The target was a bacterial DUF4926 domain-containing protein, or possibly one domain of it: MKFKLYQEVVLLSDILEKNLKKGDIATVIDFHPSKHTADGYSLEVFNALGDTIAVLTLPESGIDELKESEVLSIRVLENI

The starting binder was a nanobody, numbered here sequentially along its chain, as is the target: QVQLQESGGGLVQAGGSLRLSCAASRSDARILEANWYRQPPGMQRELVATIKGAGRTNYADSVKGRFTISRDRARNTVYLQMNSLKPEDTGVYYCNAKVYLSDTFDTENYWGQGTQVTVSS

Folding the sequences together gives this model.
Amino acid sequence: MKFKLYQEVVLLSDILEKNLKKGDIATVIDFHPSKHTADGYSLEVFNALGDTIAVLTLPESGIDELKESEVLSIRVLENI
Amino acid sequence: QVQLQESGGGLVQAGGSLRLSCAASRSDARILEANWYRQPPGMQRELVATIKGAGRTNYADSVKGRFTISRDRARNTVYLQMNSLKPEDTGVYYCNAKVYLSDTFDTENYWGQGTQVTVSS
């Protein structure tokens, strides 16, 4: 598996149904190997206070590792 | 279909310590966040401690500095370390958790059956 359990990863695209955007950070909580399609990862997303606000599954191509050249910033959730 | 199992309760003298454990019944169930509640004799269940998905903790004023909630992701277990126990800590302790299930790719909240803690003077 390319990403390890409990590794932090970045979303590579918006996930509108979950109110998530490209650049949001998630934690890997499960791995789903597939022999016919790309491997999948289940992810947990937190708000700034550490509450779980989403759980979702994406293909490996939908996430990437965090890089030393990147600085985290705050995004305010838009839906009320 | 998932059961949370508390363990580690028992009889202890005042000033003593106990460590409670809460584990999911299935190996493919992951505890994401958890709460410990207690129900003293003849009273309503009250929140004691919380651990959030990212690990932040909160405590009831009555247990701050004496109790510590923690989570071991490798063992998929939540703990409540209870130090400097008092007779008023006596009660049934319940684990409540948001659990991720690998087979449904979703979460659900569960309660444990409870474990008795009795603190004698």
């Amino acid at each position: 598996m390319k990403f390890k359990l409990y590794q932090e990863v970045v979303l590579l695209s918006d996930i509108l149904e979950k109110n998530l955007k490209k650049g949001d950070i998630a934690t890997v909580i499960d791995f789903h190997p597939s022999k016919h399609t790309a491997d999948g990862y289940s992810l947990e997303v937190f708000n700034a206070l550490g509450d779980t606000i989403a759980v979702l599954t994406l293909p490996e191509s939908g996430i990437d590792e965090l890089k030393e050249s990147e600085v985290l910033s705050i995004r305010v959730l838009e839906n009320i | 279909q998932v059961q949370l199992q508390e363990s580690g309760g028992g009889l202890v003298q005042a000033g003593g310590s106990l460590r409670l454990s809460c584990a999911a019944s299935r190996s493919d169930a992951r505890i994401l966040e958890a709460n410990w509640y207690r129900q003293p004799p003849g009273m309503q269940r009250e929140l004691v401690a919380t651990i959030k998905g990212a690990g932040r903790t909160n405590y009831a004023d009555s247990v701050k500095g004496r109790f510590t909630i923690s989570r071991d992701r490798a063992r998929n277990t939540v703990y409540l370390q209870m130090n400097s126990l008092k007779p008023e800590d006596t009660g049934v302790y319940y684990c409540n958790a948001k659990v991720y299930l690998s087979d449904t790719f979703d979460t659900e909240n569960y309660w444990g059956q409870g474990t008795q803690v009795t603190v004698s003077s």

All structures and outcomes were computed predictions, and none was tested experimentally.

Against the starting design, arginine in place of Ser102 likely won on binding. In the binder's CDR3 loop, the serine had hydrogen-bonded to target Asp30. The longer, positively charged arginine packed against that aspartate, formed a salt bridge with it and hydrogen-bonded to the backbone of target Phe31, so charge pairing plausibly explained the gain. Binder Lys98 also acquired a hydrogen bond to the backbone of target Thr52, while binder Glu33 approached the like-charged target Asp51. This variant became the incumbent, the best design so far and the basis for further substitutions.

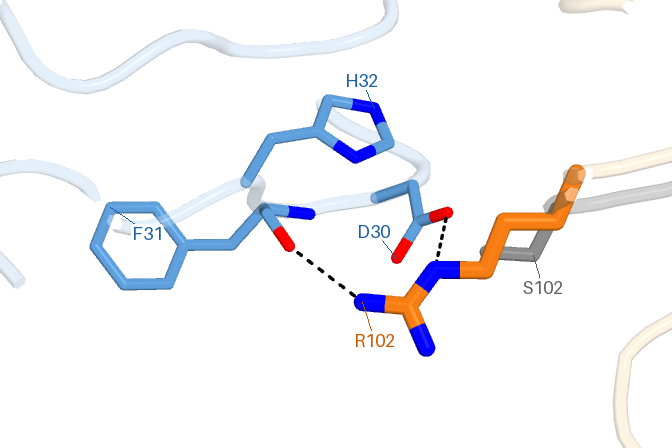
Arginine in place of binder Ser102 beside target Asp30, Phe31 and His32, with the old side chain in gray, the new one in orange and target residues in blue. In every panel, a dashed line is a polar contact in that particular model; only those that persist from model to model count as bonds in the text.

The variant with aspartate in place of Gly53, built from the incumbent, was predicted to be a far weaker binder. This CDR2 glycine had made a backbone-to-backbone hydrogen bond with target Gly50. With aspartate, no reliable binding arrangement emerged. A side chain may have disturbed the close approach of the backbones, and a negative charge probably suited a surface bearing Glu44 and Asp51 poorly.

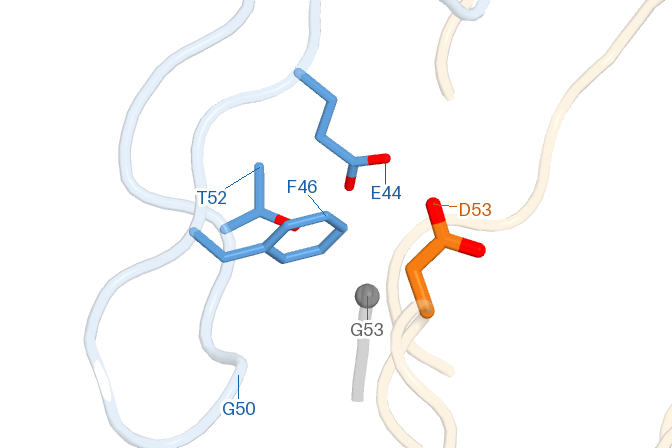
Aspartate in place of binder Gly53, with target Glu44, Phe46, Gly50 and Thr52.

Owing to lysine in place of Thr107, the modelled complex weakened. The CDR3 threonine had rested against target Val55, whereas the lysine found no lasting partner. Binder Leu32 also lost its contact with target Glu44, and binder Tyr100 its hydrogen bond to target Asp30. New contacts with target Leu49, Thr52 and Thr57 did not compensate. A compact side chain apparently suited the nonpolar valine better than a long, charged one.

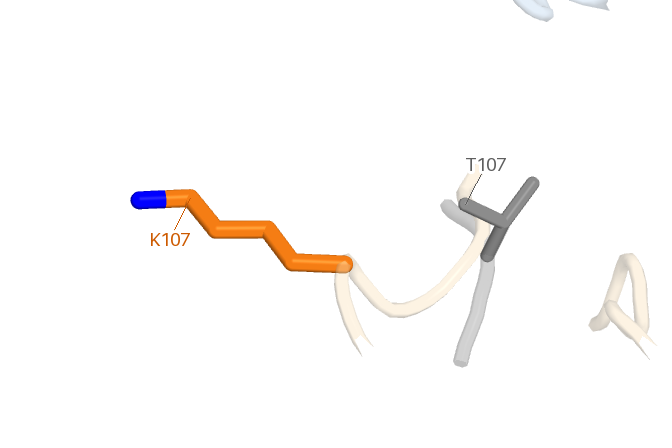
Lysine in place of binder Thr107, with the old binder laid onto the new pose and no target residue near enough to be drawn.

For tyrosine in place of Gly53 together with asparagine in place of Phe105, the computed outcome was strongly negative for binding. The glycine had bonded to the backbone of target Gly50, and the CDR3 phenylalanine had lain against target His32. The variant could not be placed on the target with confidence. Either added bulk in CDR2 or lost nonpolar surface in CDR3 could have been responsible.

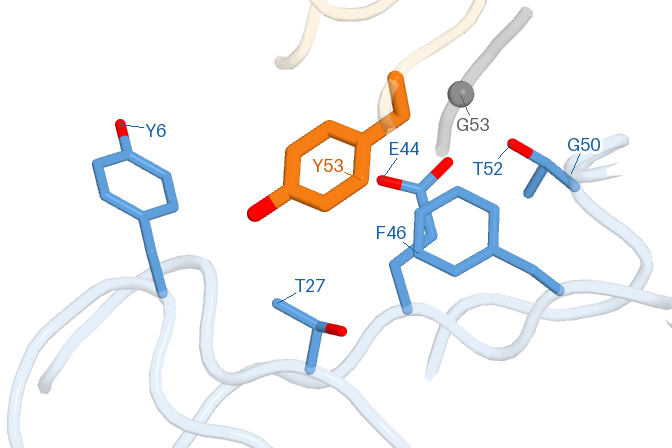
Tyrosine in place of binder Gly53, with target residues including Thr27, Glu44, Phe46 and Gly50.

Against the incumbent, phenylalanine in place of Arg102 likely lost on binding. The ring still touched target Asp30 but could form neither the salt bridge nor the hydrogen bond to the backbone of target Phe31. This suggested that arginine's value lay in its charge and hydrogen bonding more than its size.

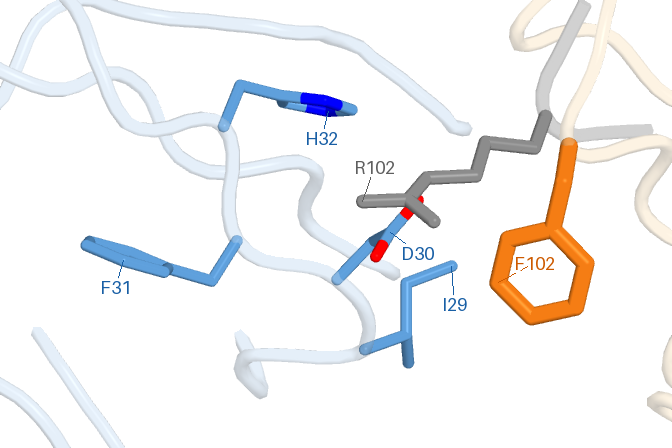
Phenylalanine in place of binder Arg102, with target Ile29, Asp30, Phe31 and His32.

The variant with lysine in place of Ala54 was predicted to bind about as well as the incumbent. Like the alanine, this CDR2 lysine packed against target Phe46 and Gly50 and kept a backbone hydrogen bond to the latter. It added a salt bridge with target Glu8, but binder Arg56 lost contact with target Leu49. The gain and loss may have cancelled, and the substitution was not retained.

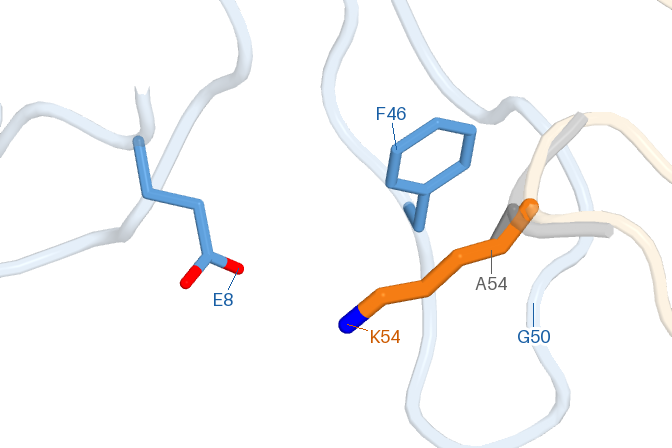
Lysine in place of binder Ala54, with target Glu8, Phe46 and Gly50.

With leucine in place of Phe105, the modelled complex strengthened. Where the phenylalanine had met target His32, the leucine settled against target Thr57, and binder Lys98 gained packing against target Thr52. The smaller, flexible side chain may have let CDR3 sit more closely on the target's strands. This variant, which also carried Arg102, became the incumbent.

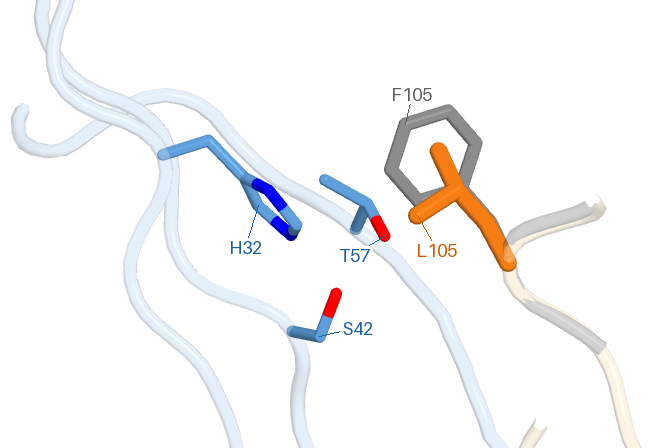
Leucine in place of binder Phe105, with target His32, Ser42 and Thr57.

The computed outcome of glycine in place of Leu32 was strongly negative for binding. The CDR1 leucine had packed against target Glu44, and glycine left no side chain to do so. Binder Glu33 and Lys98 both lost their hydrogen bonds to the backbone of target Thr52, although binder Leu105 found contacts with target Val55 and Leu56. The leucine therefore seemed to brace the surrounding interface.

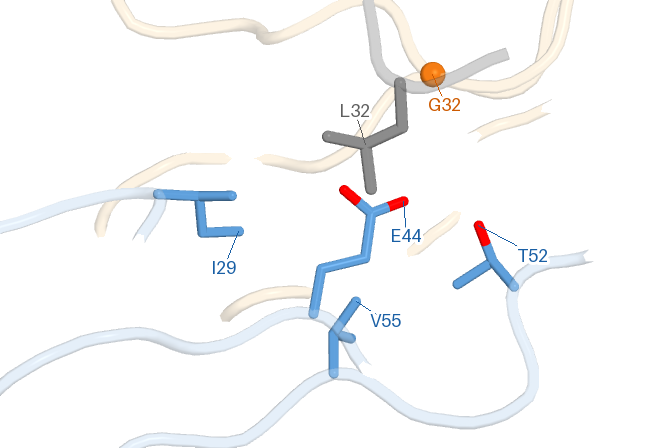
Glycine in place of binder Leu32, with target Ile29, Glu44, Thr52 and Val55.

Against the incumbent, valine in place of Leu32 combined with methionine in place of Ala54 likely lost by a wide margin. The valine still reached target Glu44, and the methionine still packed against target Phe46 and Gly50, but the backbone hydrogen bond from binder position 54 disappeared. So did the bond from binder Glu33 to target Thr52 and the packing of binder Lys52 against target Gly50. The fit around this target loop apparently loosened, though neither substitution could be blamed individually.

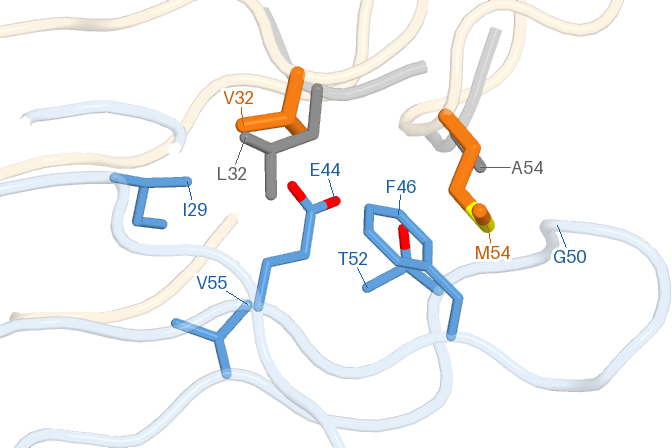
Methionine in place of binder Ala54 and valine in place of binder Leu32, with target residues including Glu44, Phe46 and Gly50.

The variant with isoleucine in place of Leu32 and alanine in place of Gly53 was expected to bind far more weakly than the incumbent. It had no credible docked structure in which to trace the former contacts with target Glu44 and Gly50. Both changes were chemically modest, one shifting a branch toward the backbone and the other adding a methyl group, which suggested that at least one position demanded a precise shape.

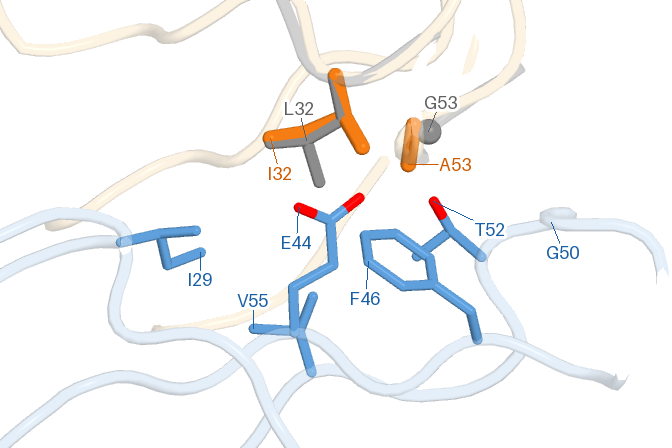
Isoleucine in place of binder Leu32 and alanine in place of binder Gly53, laid onto the earlier design's pose, with target residues including Glu44, Phe46 and Gly50.

Owing to histidine in place of Gly53, the predicted complex weakened. The histidine preserved the backbone bond to target Gly50, hydrogen-bonded to target Thr27 and packed against target Thr27, Phe46 and Gly50. However, neighbouring binder Ala54 lost both its packing and its own backbone bond to the target. The ring seemed to have been accommodated by displacing the next residue, at a cost its new contacts did not repay.

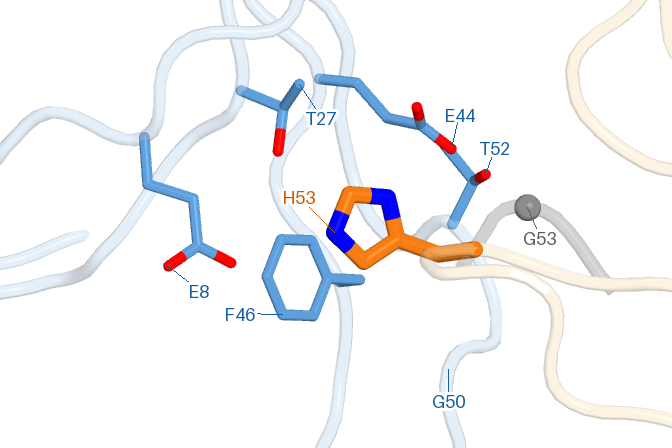
Histidine in place of binder Gly53, with target residues including Thr27, Phe46 and Gly50.

Relative to the incumbent, proline in place of Lys98 was computed to be negative for binding. The lysine, in CDR3, had packed against target Thr52 and hydrogen-bonded to its backbone. Proline made no persistent contact, and the bond from binder Glu33 to the same threonine was also lost. Its ring was probably too short to reach the target and may have distorted the binder's backbone.

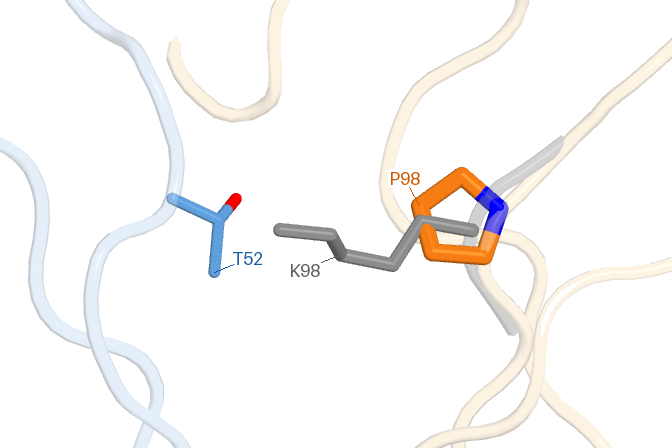
Proline in place of binder Lys98, with target Thr52.

Serine in place of Ala29 together with leucine in place of Lys98 likely beat the incumbent on binding. Neither residue at position 29, in CDR1, held a steady contact with the target. The leucine gave up the lysine's hydrogen bond but kept the packing against target Thr52, and binder Arg30 gained packing against target Ile29. Nonpolar contact thus appeared sufficient at position 98, although the credit could not be divided between the substitutions. Both were carried into the new incumbent.

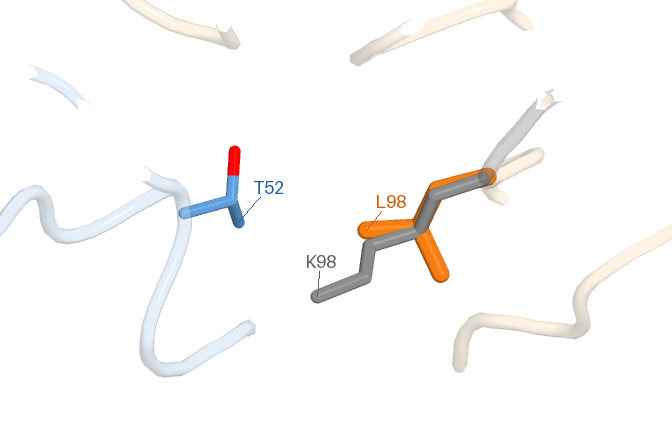
Leucine in place of binder Lys98, with target Thr52.

The variant with aspartate in place of Lys52 and glutamine in place of Arg56 was predicted to be much the weaker binder. In CDR2, the lysine had formed a salt bridge with target Asp51, packed against it and Gly50, and hydrogen-bonded to the backbone of target Leu49, against which the arginine also lay. No dependable pose was found for the variant. Repulsion between the new aspartate and target Asp51 was a plausible cause, but was not separated from the loss of the arginine.

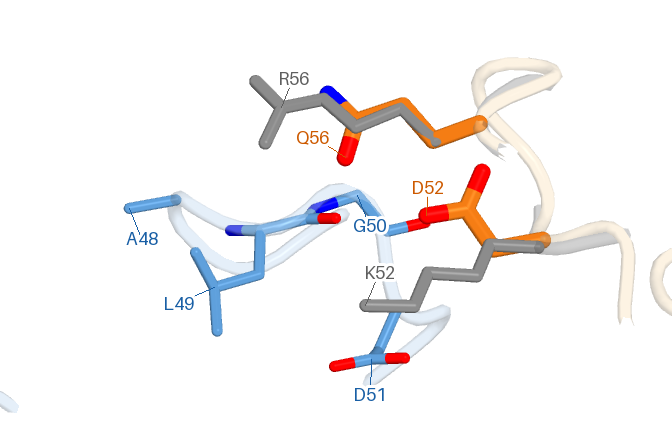
Aspartate in place of binder Lys52 and glutamine in place of binder Arg56, laid onto the earlier design's pose, with target Ala48, Leu49, Gly50 and Asp51.

With glutamine in place of Gly53, the modelled complex weakened greatly. The glutamine touched target Glu44, but binder positions 53 and 54 both lost their backbone bonds to target Gly50, and binder Arg30 no longer packed against target Ile29. Every variant with a side chain at position 53 had fared worse, consistent with glycine allowing the closest pairing of the backbones.

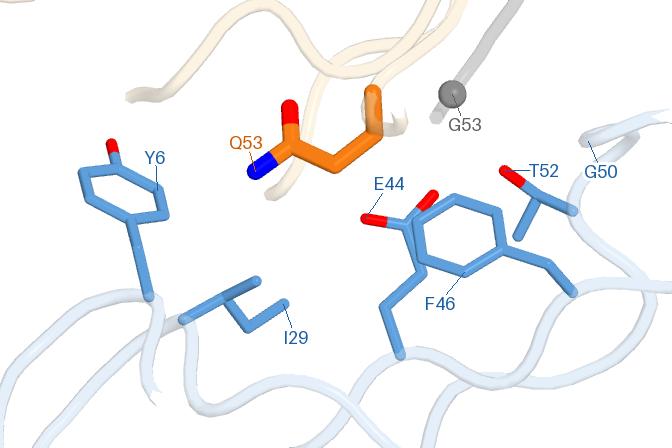
Glutamine in place of binder Gly53, with target residues including Glu44, Phe46 and Gly50.

The computed outcome of histidine in place of Glu33 was essentially flat for binding. The CDR1 glutamate had packed against target Thr52 and hydrogen-bonded to its backbone, while lying near the like-charged target Asp51. Histidine only grazed the threonine, and binder Gly53 lost its backbone bond to target Gly50. Relief of charge repulsion may have offset these losses, and the incumbent stood.

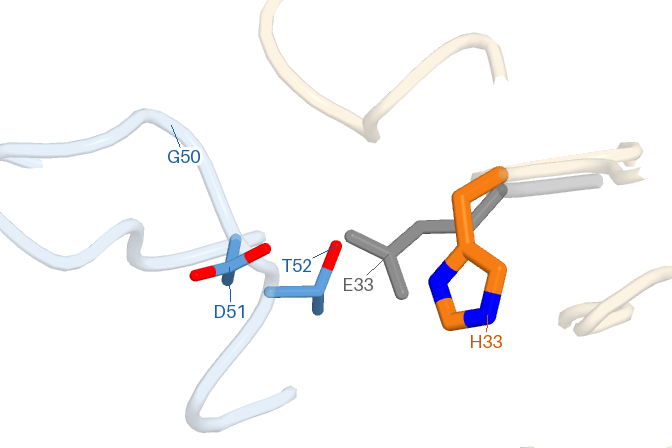
Histidine in place of binder Glu33, with target Gly50, Asp51 and Thr52.

Against the incumbent, valine in place of Leu105 likely lost on binding. The shorter side chain met target Leu56 instead of Thr57. Since phenylalanine had also been predicted to be inferior here, the position seemed to reward leucine's particular reach and shape more than nonpolar character alone.

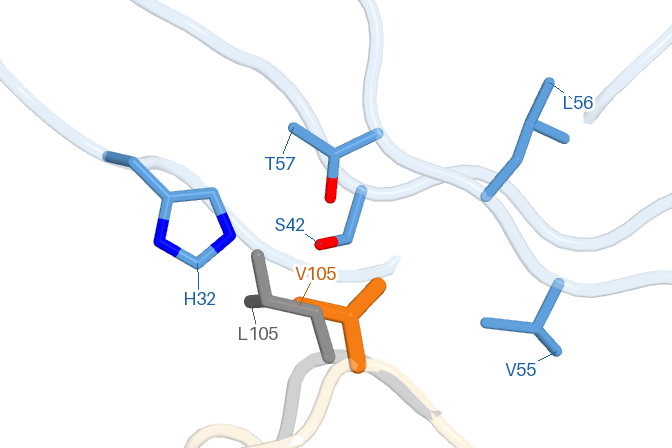
Valine in place of binder Leu105, with target residues including Val55, Leu56 and Thr57.

The variant with alanine in place of Lys52 was predicted to bind far more weakly. The lysine's salt bridge with target Asp51 and its contacts with target Leu49 and Gly50 vanished, and the alanine only brushed target Glu44 and Thr52. Binder Glu33 also released target Thr52, and binder Arg56 released target Leu49. Because removing this side chain sufficed without any charge reversal, the lysine appeared to anchor the binder on this loop.

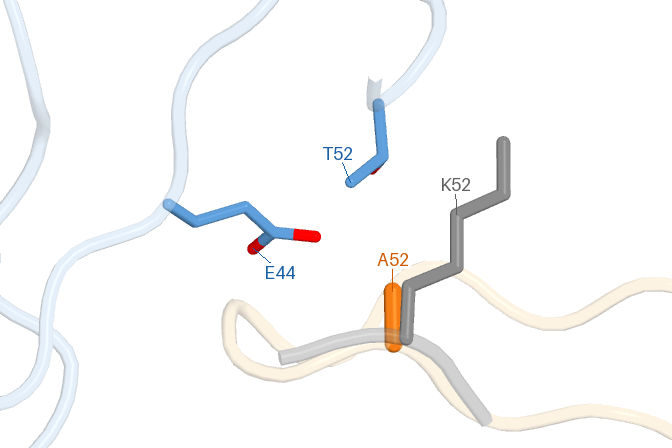
Alanine in place of binder Lys52, with the old binder laid onto the new pose and target Glu44 and Thr52 drawn.

Owing to phenylalanine in place of Tyr100, the predicted complex weakened. The CDR3 ring still packed against target Ile29, Asp30, Ser42 and Val55, but without the hydroxyl group it could not hydrogen-bond to the aspartate or the serine. With the packing preserved, those bonds were the most probable source of tyrosine's advantage.

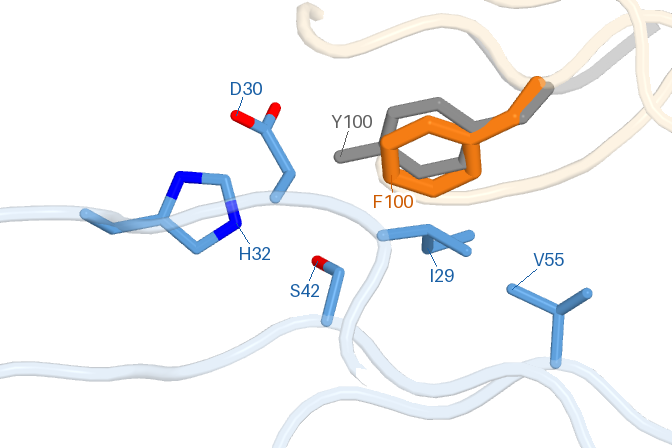
Phenylalanine in place of binder Tyr100, with target Ile29, Asp30, His32, Ser42 and Val55.

The best design overall therefore carried serine in place of Ala29, leucine in place of Lys98, arginine in place of Ser102 and leucine in place of Phe105. It was predicted to bind far better than the starting nanobody, through a confidently modelled interface.

Its sequence was: QVQLQESGGGLVQAGGSLRLSCAASRSDSRILEANWYRQPPGMQRELVATIKGAGRTNYADSVKGRFTISRDRARNTVYLQMNSLKPEDTGVYYCNALVYLRDTLDTENYWGQGTQVTVSS

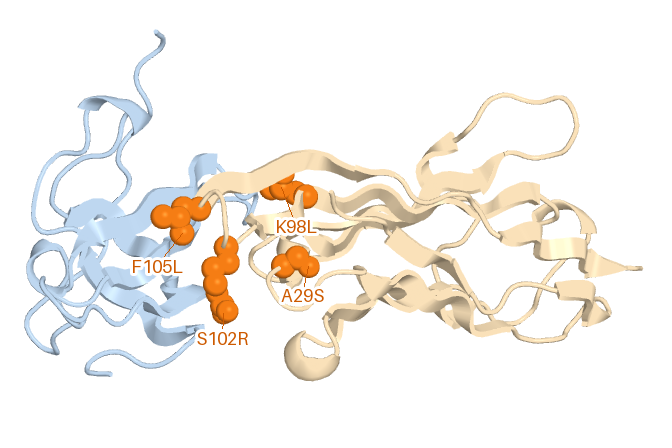
The whole final complex, with the target in pale blue, the binder in pale orange and the side chains that differ from the start as orange spheres.

Taken together, the predictions favored a binder that engaged both the target's loop from Leu49 to Thr52 and its neighbouring strands. At the loop, they favored a long, positive side chain at binder position 52 to pair with target Asp51, and glycine at 53 so that it and Ala54 could bond to the backbone of target Gly50. Binder position 98 was well served by leucine against target Thr52, while lysine at 54 and histidine at 33 were tolerated without benefit.

On the strands, the predictions favored binder Arg102 and the hydroxyl of Tyr100 for target Asp30, and well-fitted packing from binder Leu32 on target Glu44, Leu105 on Thr57 and Thr107 on Val55. Binder Arg30 and Arg73 contacted target Tyr6 but were never varied. The predictions disfavored any side chain tried at binder position 53, truncation at 32 or 52, proline at 98, lysine at 107, and nonpolar replacements for the groups that bonded to target Asp30.